# Binder variants against a Knr4/Smi1-like domain-containing protein

The target is a Knr4/Smi1-like domain-containing protein from Hyphomicrobiales.

Target sequence: MMSAGVIRTILQDFHGQIEHGSGATTEEIADCERQLGVRFAGSFADYLQSYGWLSVGTNEIYGLGAEIGLWRRLKEMTLSERTEMYPPLPSYLVAFYNDGFGNQHCLDTRYVVDGEQRIVFWNHEAGPDQTPKFIAGSFADWLRQLIAAE

Starting minibinder: MSEFQKMKADLQAIEARMGEFAPARLLVMFAKVAKKYLLNADAKELMDQVQDAYEEGKAEGIPDAELARQMLDHVIKVGREKLGQ

This is the structural model for those sequences.
Amino acid sequence: MMSAGVIRTILQDFHGQIEHGSGATTEEIADCERQLGVRFAGSFADYLQSYGWLSVGTNEIYGLGAEIGLWRRLKEMTLSERTEMYPPLPSYLVAFYNDGFGNQHCLDTRYVVDGEQRIVFWNHEAGPDQTPKFIAGSFADWLRQLIAAE
Amino acid sequence: MSEFQKMKADLQAIEARMGEFAPARLLVMFAKVAKKYLLNADAKELMDQVQDAYEEGKAEGIPDAELARQMLDHVIKVGREKLGQ
Repeated sequence: MMSAGVIRTILQDFHGQIEHGSGATTEEIADCERQLGVRFAGSFADYLQSYGWLSVGTNEIYGLGAEIGLWRRLKEMTLSERTEMYPPLPSYLVAFYNDGFGNQHCLDTRYVVDGEQRIVFWNHEAGPDQTPKFIAGSFADWLRQLIAAE
Repeated sequence: MSEFQKMKADLQAIEARMGEFAPARLLVMFAKVAKKYLLNADAKELMDQVQDAYEEGKAEGIPDAELARQMLDHVIKVGREKLGQ
């Protein structure tokens, strides 16, 4: 059992408004994986399963859910980054957060280290050959950082 | 500054860089601004309207720059209506 309790514990430290979905089914997650050509693991998979999508204050974290606005949709936003932005997002990255200033925070699906996938930057100004910059070792650590910086 | 003046300043910062972004990414950036300044129901209604404009514009083949401008102008208009001067 992956622990959605870690994310719940992290969110308990946030004193502003939190909104989230009902969680995604295994089939909804698998469909997203197939359409993006990736696999989700660790706390990001737990997040999708337990929450679906998440809003923390003004921070919109993309996810899955029925009839959610396009600005919340993990698949569509990642596909837009791959097909409508230059440089195009590499197929191994999944964009899940925009800080409102053009920075994309992405799940790096190439590697699973200690059960987690790391979080990196993709910078549209750095060209197609950039090495994505490290942010955090897991989605849970990334979320902890987001709430602490708030 | 008034709340609308603060919202407009944030929107002007986005406007200055709008050519760097596909309209789909602008949806997310505008949603963040709307949520920062408007009541939740107003922000949702605004963003539903902006998404509708985005989808119609894409279906009609409106150039990205024109679509981005239409989206921004609508956000500014609603911000002025909801927050006043």

Every structure here, and every gain, loss or tie, is a computational estimate rather than a measurement.

## The loop after helix 1 and the start of helix 3

The first variant is A to L at position 22, in the binder loop between helices 1 and 2, where alanine rests against target E84 and M85. Introduced into this binder, the replacement is predicted to impair binding severely. Leucine reaches the same neighbours, while binder K58 loses its salt bridge to target E84. The larger side chain may crowd this spot, and the starting design remains the running best.

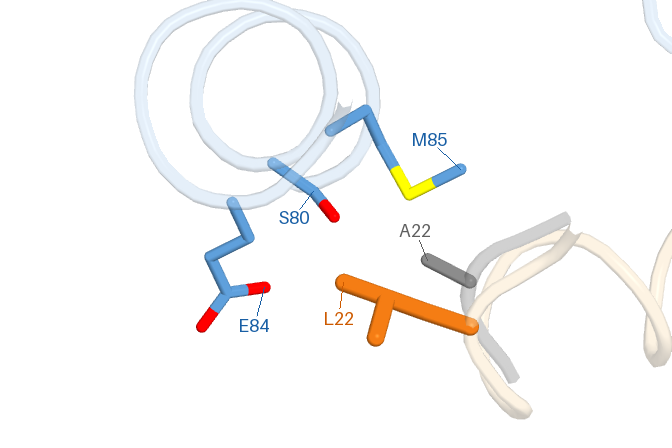
A to L at binder position 22 near target S80, E84 and M85, with the old side chain gray, the new one orange and target residues blue. The close-ups each come from a single predicted structure, whose polar contacts are dashed; the discussion ignores those that don't recur across predictions.

Next is K to E at position 44 in helix 3, where lysine has no lasting contact with the target. In the modelled complex, this is an affinity-enhancing change. Glutamate forms a salt bridge with target R72, which probably outweighs its closeness to the target's acidic E19 and E60. Binder N40 also moves its hydrogen bond from target Q17 to E19. E44 is carried forward.

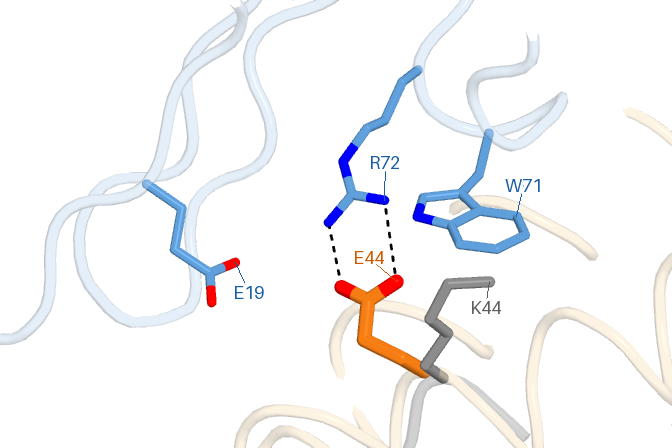
K to E at binder position 44, with target E19, W71 and R72.

## Facing the target loops around G100 and W71

One variant pairs K to R at position 32 in helix 2 with Y to W at position 54 in helix 3. The lysine hydrogen-bonds to target N59 and touches G100, while the tyrosine leans on target L70. Versus the running best, the pair is predicted to bind worse. Arginine bonds to the backbone of target N98 instead, and tryptophan finds no stable partner. Either could be responsible, and neither is kept.

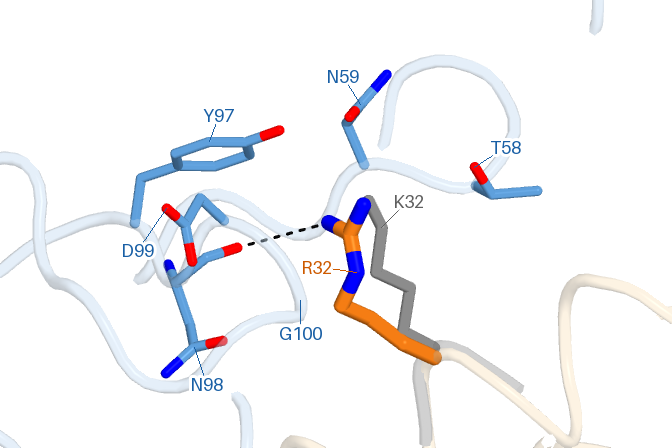
K to R at binder position 32, with target T58, N59, Y97, N98, D99 and G100.

R to E at position 17 changes a helix 1 residue that hydrogen-bonds to target H124 and the F101 backbone and forms a salt bridge with E125. The computed verdict is a loss. Glutamate makes none of these bonds and puts negative charge beside target E125, so attraction has probably become repulsion.

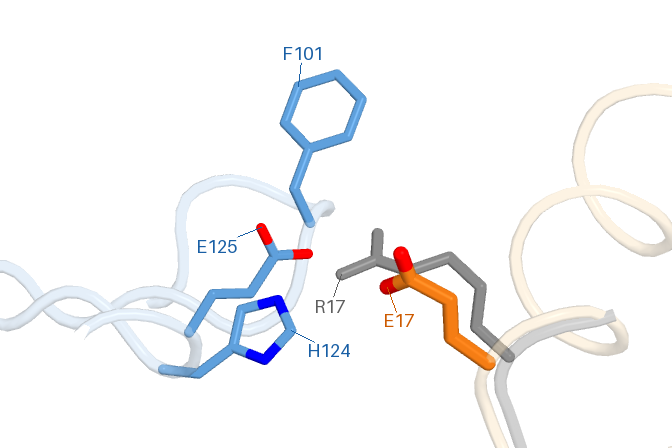
R to E at binder position 17, with target F101, H124 and E125.

Now take Q to I at position 51 in helix 3. Glutamine lies along target G69, L70 and W71 and hydrogen-bonds to the L70 backbone. In this binder, the replacement is expected to weaken binding greatly. Isoleucine retains only target W71. Its branched, nonpolar side chain cannot make the hydrogen bond and seems to follow the loop poorly.

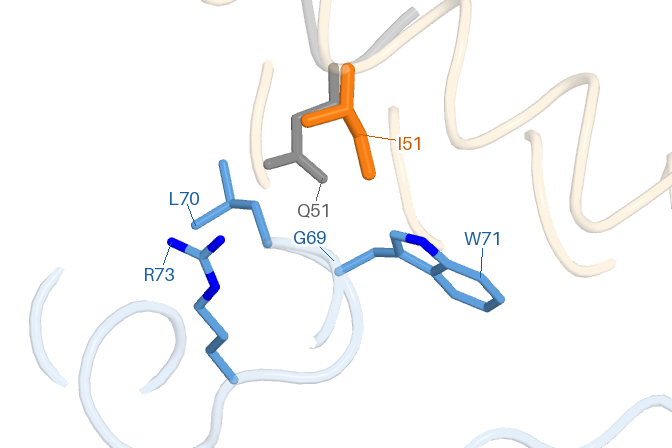
Q to I at binder position 51, with target G69, L70, W71 and R73.

## Along helix 2

A to K at position 24 comes with K to F at position 32. The alanine only grazes target M77, S80 and E84, and the original lysine contacts target N59 and G100. For the complex, the combination is predicted to reduce affinity. Binder K24 packs against target L70, M77 and S80, hydrogen-bonds to S80 and pairs with E84. Binder F32 lies on target D99 and G100 without the N59 bond, and helix 1 loses hydrogen bonds to target F101 and H124. These losses may outweigh the additions, though neither replacement can be singled out.

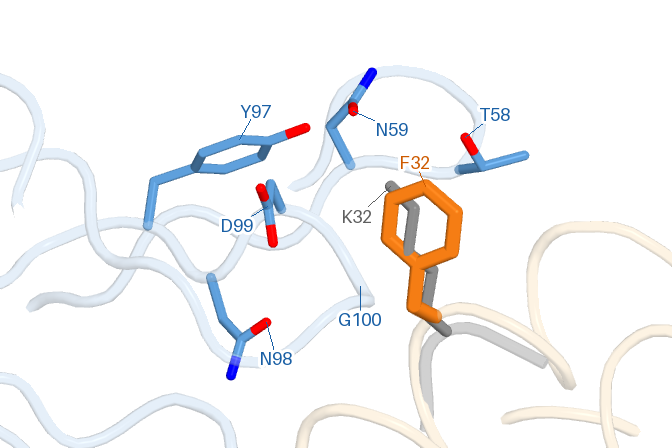
K to F at binder position 32, with target T58, N59, Y97, N98, D99 and G100.

A to Y at position 31 enlarges a residue that sits against target W71. Compared with the running best, it is modelled to bind about equally well. Tyrosine keeps that contact and reaches target E60, but binder K35 and N40 lose their bonds to target E19. The effects plausibly cancel, and alanine stays.

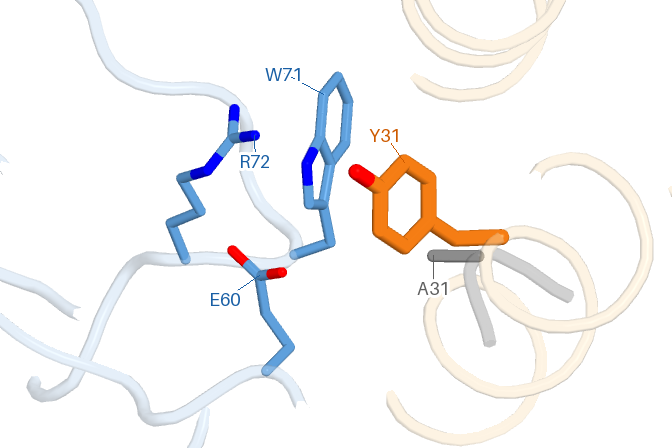
A to Y at binder position 31, with target E60, W71 and R72.

Another pair is A to M at position 24 and K to H at position 32. Again, the alanine skims target M77, S80 and E84, and the lysine meets target N59 and G100. The predicted verdict is neutral. Methionine settles among target L70, E76, M77 and S80, while histidine touches target T58 and G100 without bonding to N59. Added packing might offset the lost bond, or both might matter little. Neither replacement is adopted.

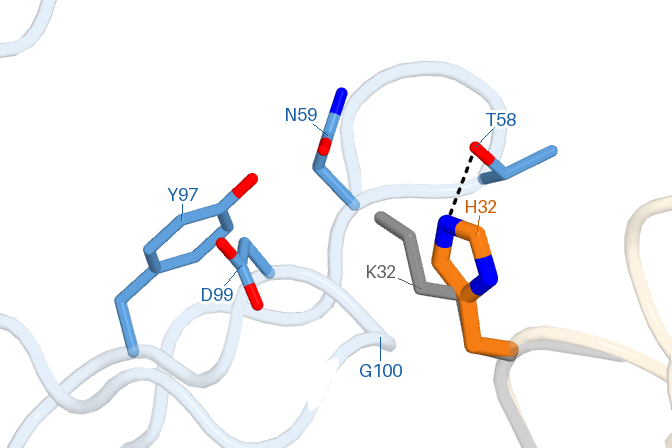
K to H at binder position 32, with target T58, N59, Y97, D99 and G100.

## The start of helix 2 and the face of helix 3

R to W at position 25 is combined with N to L at position 40. The arginine, in helix 2, forms a salt bridge with target E81, touches M85, G102 and Q104, and bonds to the G102 backbone. The asparagine, in helix 3, touches target Q17 and hydrogen-bonds to E19. Introduced together, the replacements sharply impair predicted binding. Tryptophan lies against target N98 and G102, leucine meets target E19 without a hydrogen bond, and several other helix 2 contacts disappear. The bulky ring may displace the helix, or leucine may suit its acidic neighbour poorly; this variant cannot separate the two.

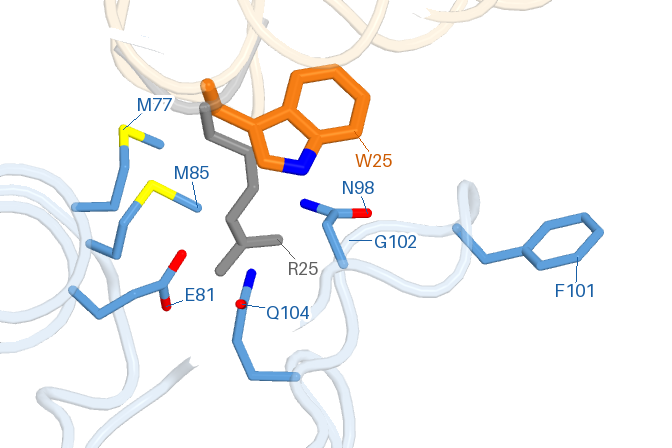
R to W at binder position 25, with target M77, E81, M85, N98, F101, G102 and Q104.

Q to E at position 51 puts a charge on the residue that runs along target G69, L70 and W71. In the computed complex, this is an affinity-reducing change. Glutamate keeps the hydrogen bond to the target L70 backbone and gains a salt bridge with R73, but it leaves W71. That lost packing, or the cost of partly burying a charge, may exceed what the salt bridge offers.

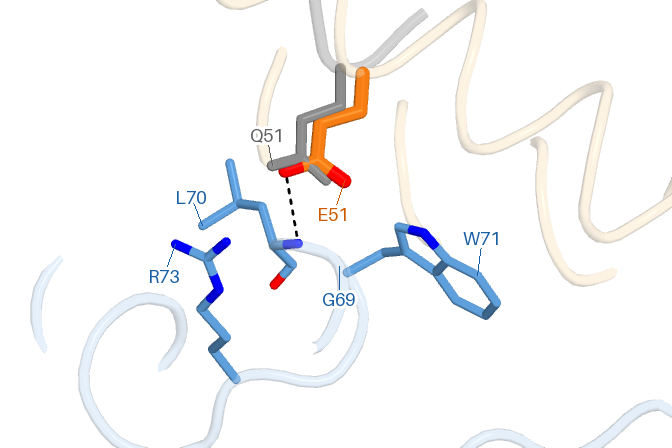
Q to E at binder position 51, with target G69, L70, W71 and R73.

R to P at position 25 replaces the arginine that engages target E81, M85, G102 and Q104. Against the running best, this variant is predicted to bind better. Proline touches just target M85, while binder F21 also gains M85 and binder K32 gains a hydrogen bond to target Y97. The contacts alone hardly explain the result. Proline often suits the first turn of a helix, so it may steady the backbone here. P25 joins E44 in the running best.

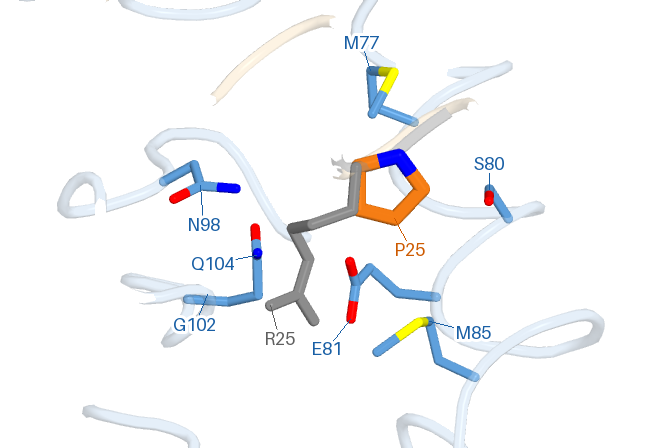
R to P at binder position 25, with target M77, S80, E81, M85, N98, G102 and Q104.

## The body of helix 2 and the end of helix 1

M to A at position 29 shortens a helix 2 side chain that covers target G100, F101 and G102. The modelled verdict is a loss. Alanine makes no lasting contact, and binder V28 and K32 lose some of theirs. Glycine-rich loops leave their backbone exposed, and methionine probably has the reach to lie across this one.

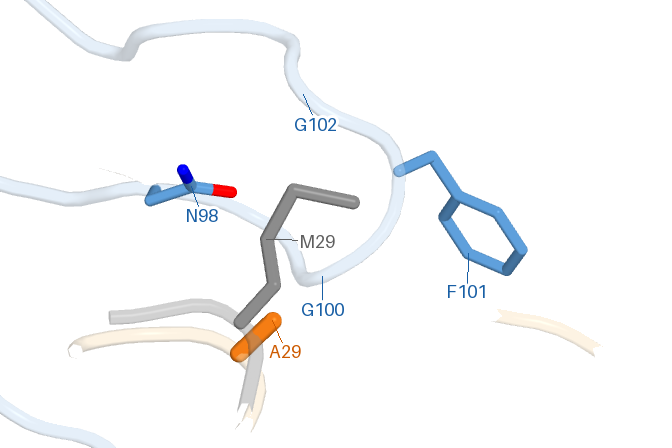
M to A at binder position 29, with target N98, G100, F101 and G102.

Further along helix 2 is K to L at position 35. Lysine forms salt bridges with target E19 and E60, hydrogen-bonds to S55 and touches T58, though it sits near the positive R72. Placed in this binder, leucine is predicted to impair binding heavily. It holds on to none of these residues, and binder N40 lets go of target Q17 and E19. This acidic patch likely needs a positive partner.

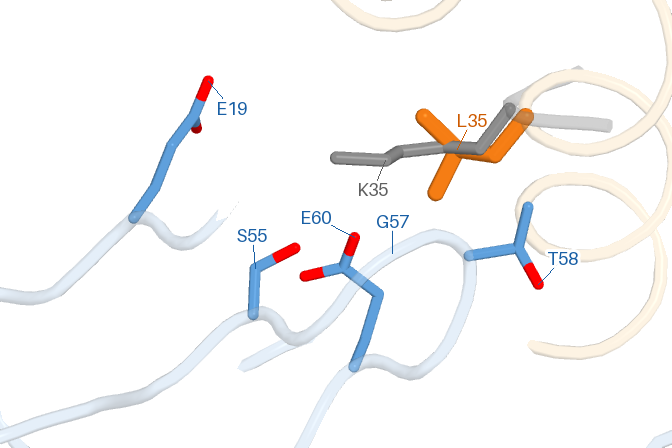
K to L at binder position 35, with target E19, S55, G57, T58 and E60.

E to G at position 20 removes a side chain at the end of helix 1 that hydrogen-bonds to target H124 and lies near the like-charged E125. For the complex, the change is computed to be roughly affinity-neutral. Glycine only brushes target M85, while binder R17 gains packing with target F101 and loses its E125 salt bridge. Relief from repulsion may balance the missing bonds. Glutamate is retained.

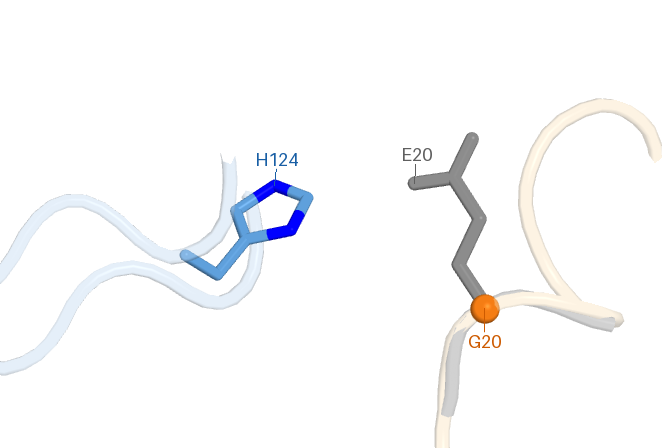
E to G at binder position 20, with target H124.

## Around target W71

Q to F at position 51 puts an aromatic ring in place of the glutamine that contacts target G69, L70 and W71. Versus the running best, it is expected to bind worse. Phenylalanine packs against target G69, L70 and R73, but lacks both the W71 contact and the L70 backbone bond. Of the residues tried here, only glutamine supplies both, which may explain its advantage.

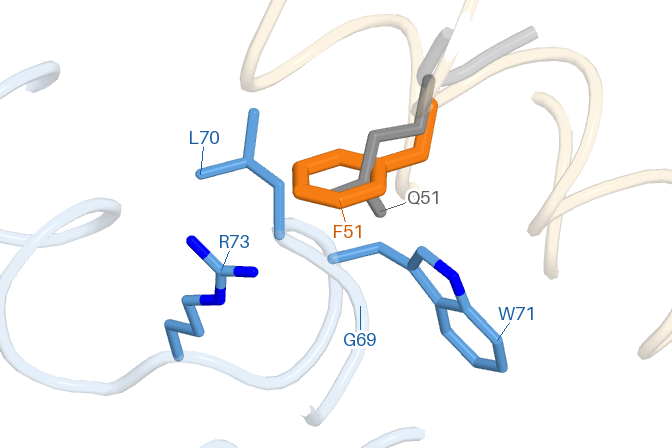
Q to F at binder position 51, with target G69, L70, W71 and R73.

V to P at position 28 in helix 2 comes with D to W at position 48 in helix 3. The valine nestles among target Y62, W71, M77 and N98, while the aspartate scarcely reaches target W71. The predicted verdict is a gain. Proline keeps valine's neighbours, and tryptophan spreads over target I68, G69 and W71. The added nonpolar packing is a plausible cause, but proline could also help shape the backbone, and neither is tested alone. Both are carried forward.

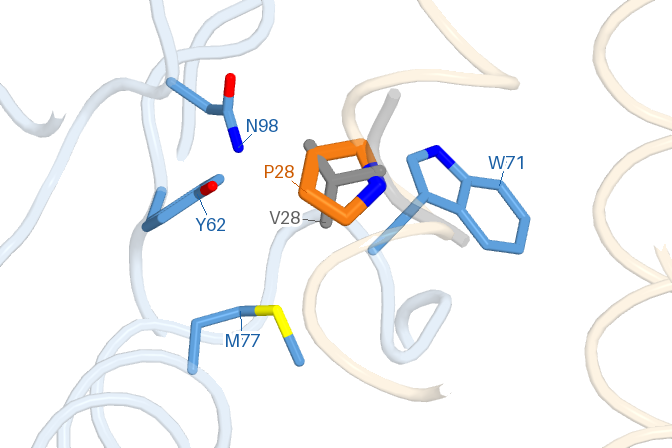
V to P at binder position 28, with target Y62, W71, M77 and N98.

A to N at position 31 brings a polar group to the helix 2 site that touches target W71. In this binder, it has essentially no effect on predicted binding. Asparagine keeps that contact and hydrogen-bonds to target E60, while binder K35 loses its salt bridge to target E19. As with tyrosine, this looks like an even trade, so alanine stays.

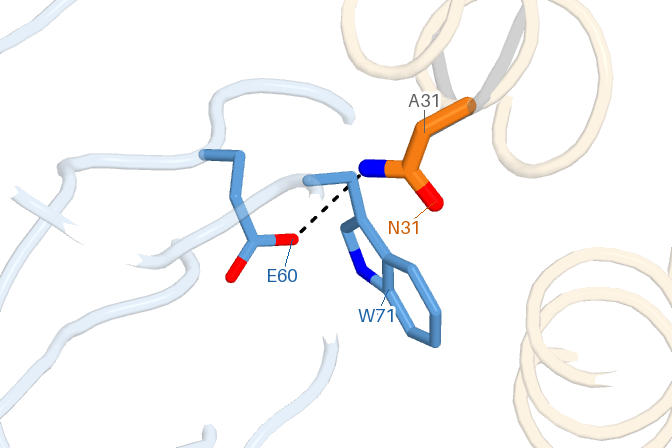
A to N at binder position 31, with target E60 and W71.

## The whole interface

The overall best design carries K to E at position 44, R to P at position 25, V to P at position 28 and D to W at position 48. It is predicted to bind far better than the start, and its interface is modelled with confidence.

Its sequence: MSEFQKMKADLQAIEARMGEFAPAPLLPMFAKVAKKYLLNADAEELMWQVQDAYEEGKAEGIPDAELARQMLDHVIKVGREKLGQ

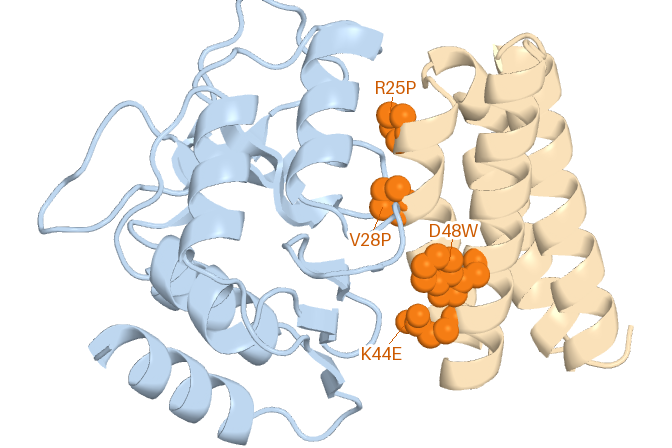
The final complex, with the target pale blue, the binder pale orange and the side chains that differ from the start as orange spheres.

The predictions favor a binder that covers the target loop from I68 to W71 with nonpolar side chains. Binder L27, P28, A31, M47, W48 and Y54 do this, although P28 and W48 are supported only as a pair. At binder position 51, glutamine adds a backbone hydrogen bond and is preferred to isoleucine, glutamate and phenylalanine. A long nonpolar side chain, as in binder M29, suits the target loop from G100 to G102.

They also favor charges matched to their local surroundings: lysine at binder position 35 for target E19 and E60, glutamate at 44 for target R72, and arginine at 17 for target E125 and the F101 backbone. Near target M85, compact residues fare best, with alanine at binder position 22 and proline at 25. Binder positions 20 and 31 tolerate the replacements tried.

The predictions argue against leucine at binder position 22, shortening the side chain at 29, removing the charge at 35 and reversing it at 17. They also caution against judging a replacement by a new salt bridge or hydrogen bond alone, since it can come at the cost of contacts the binder already has.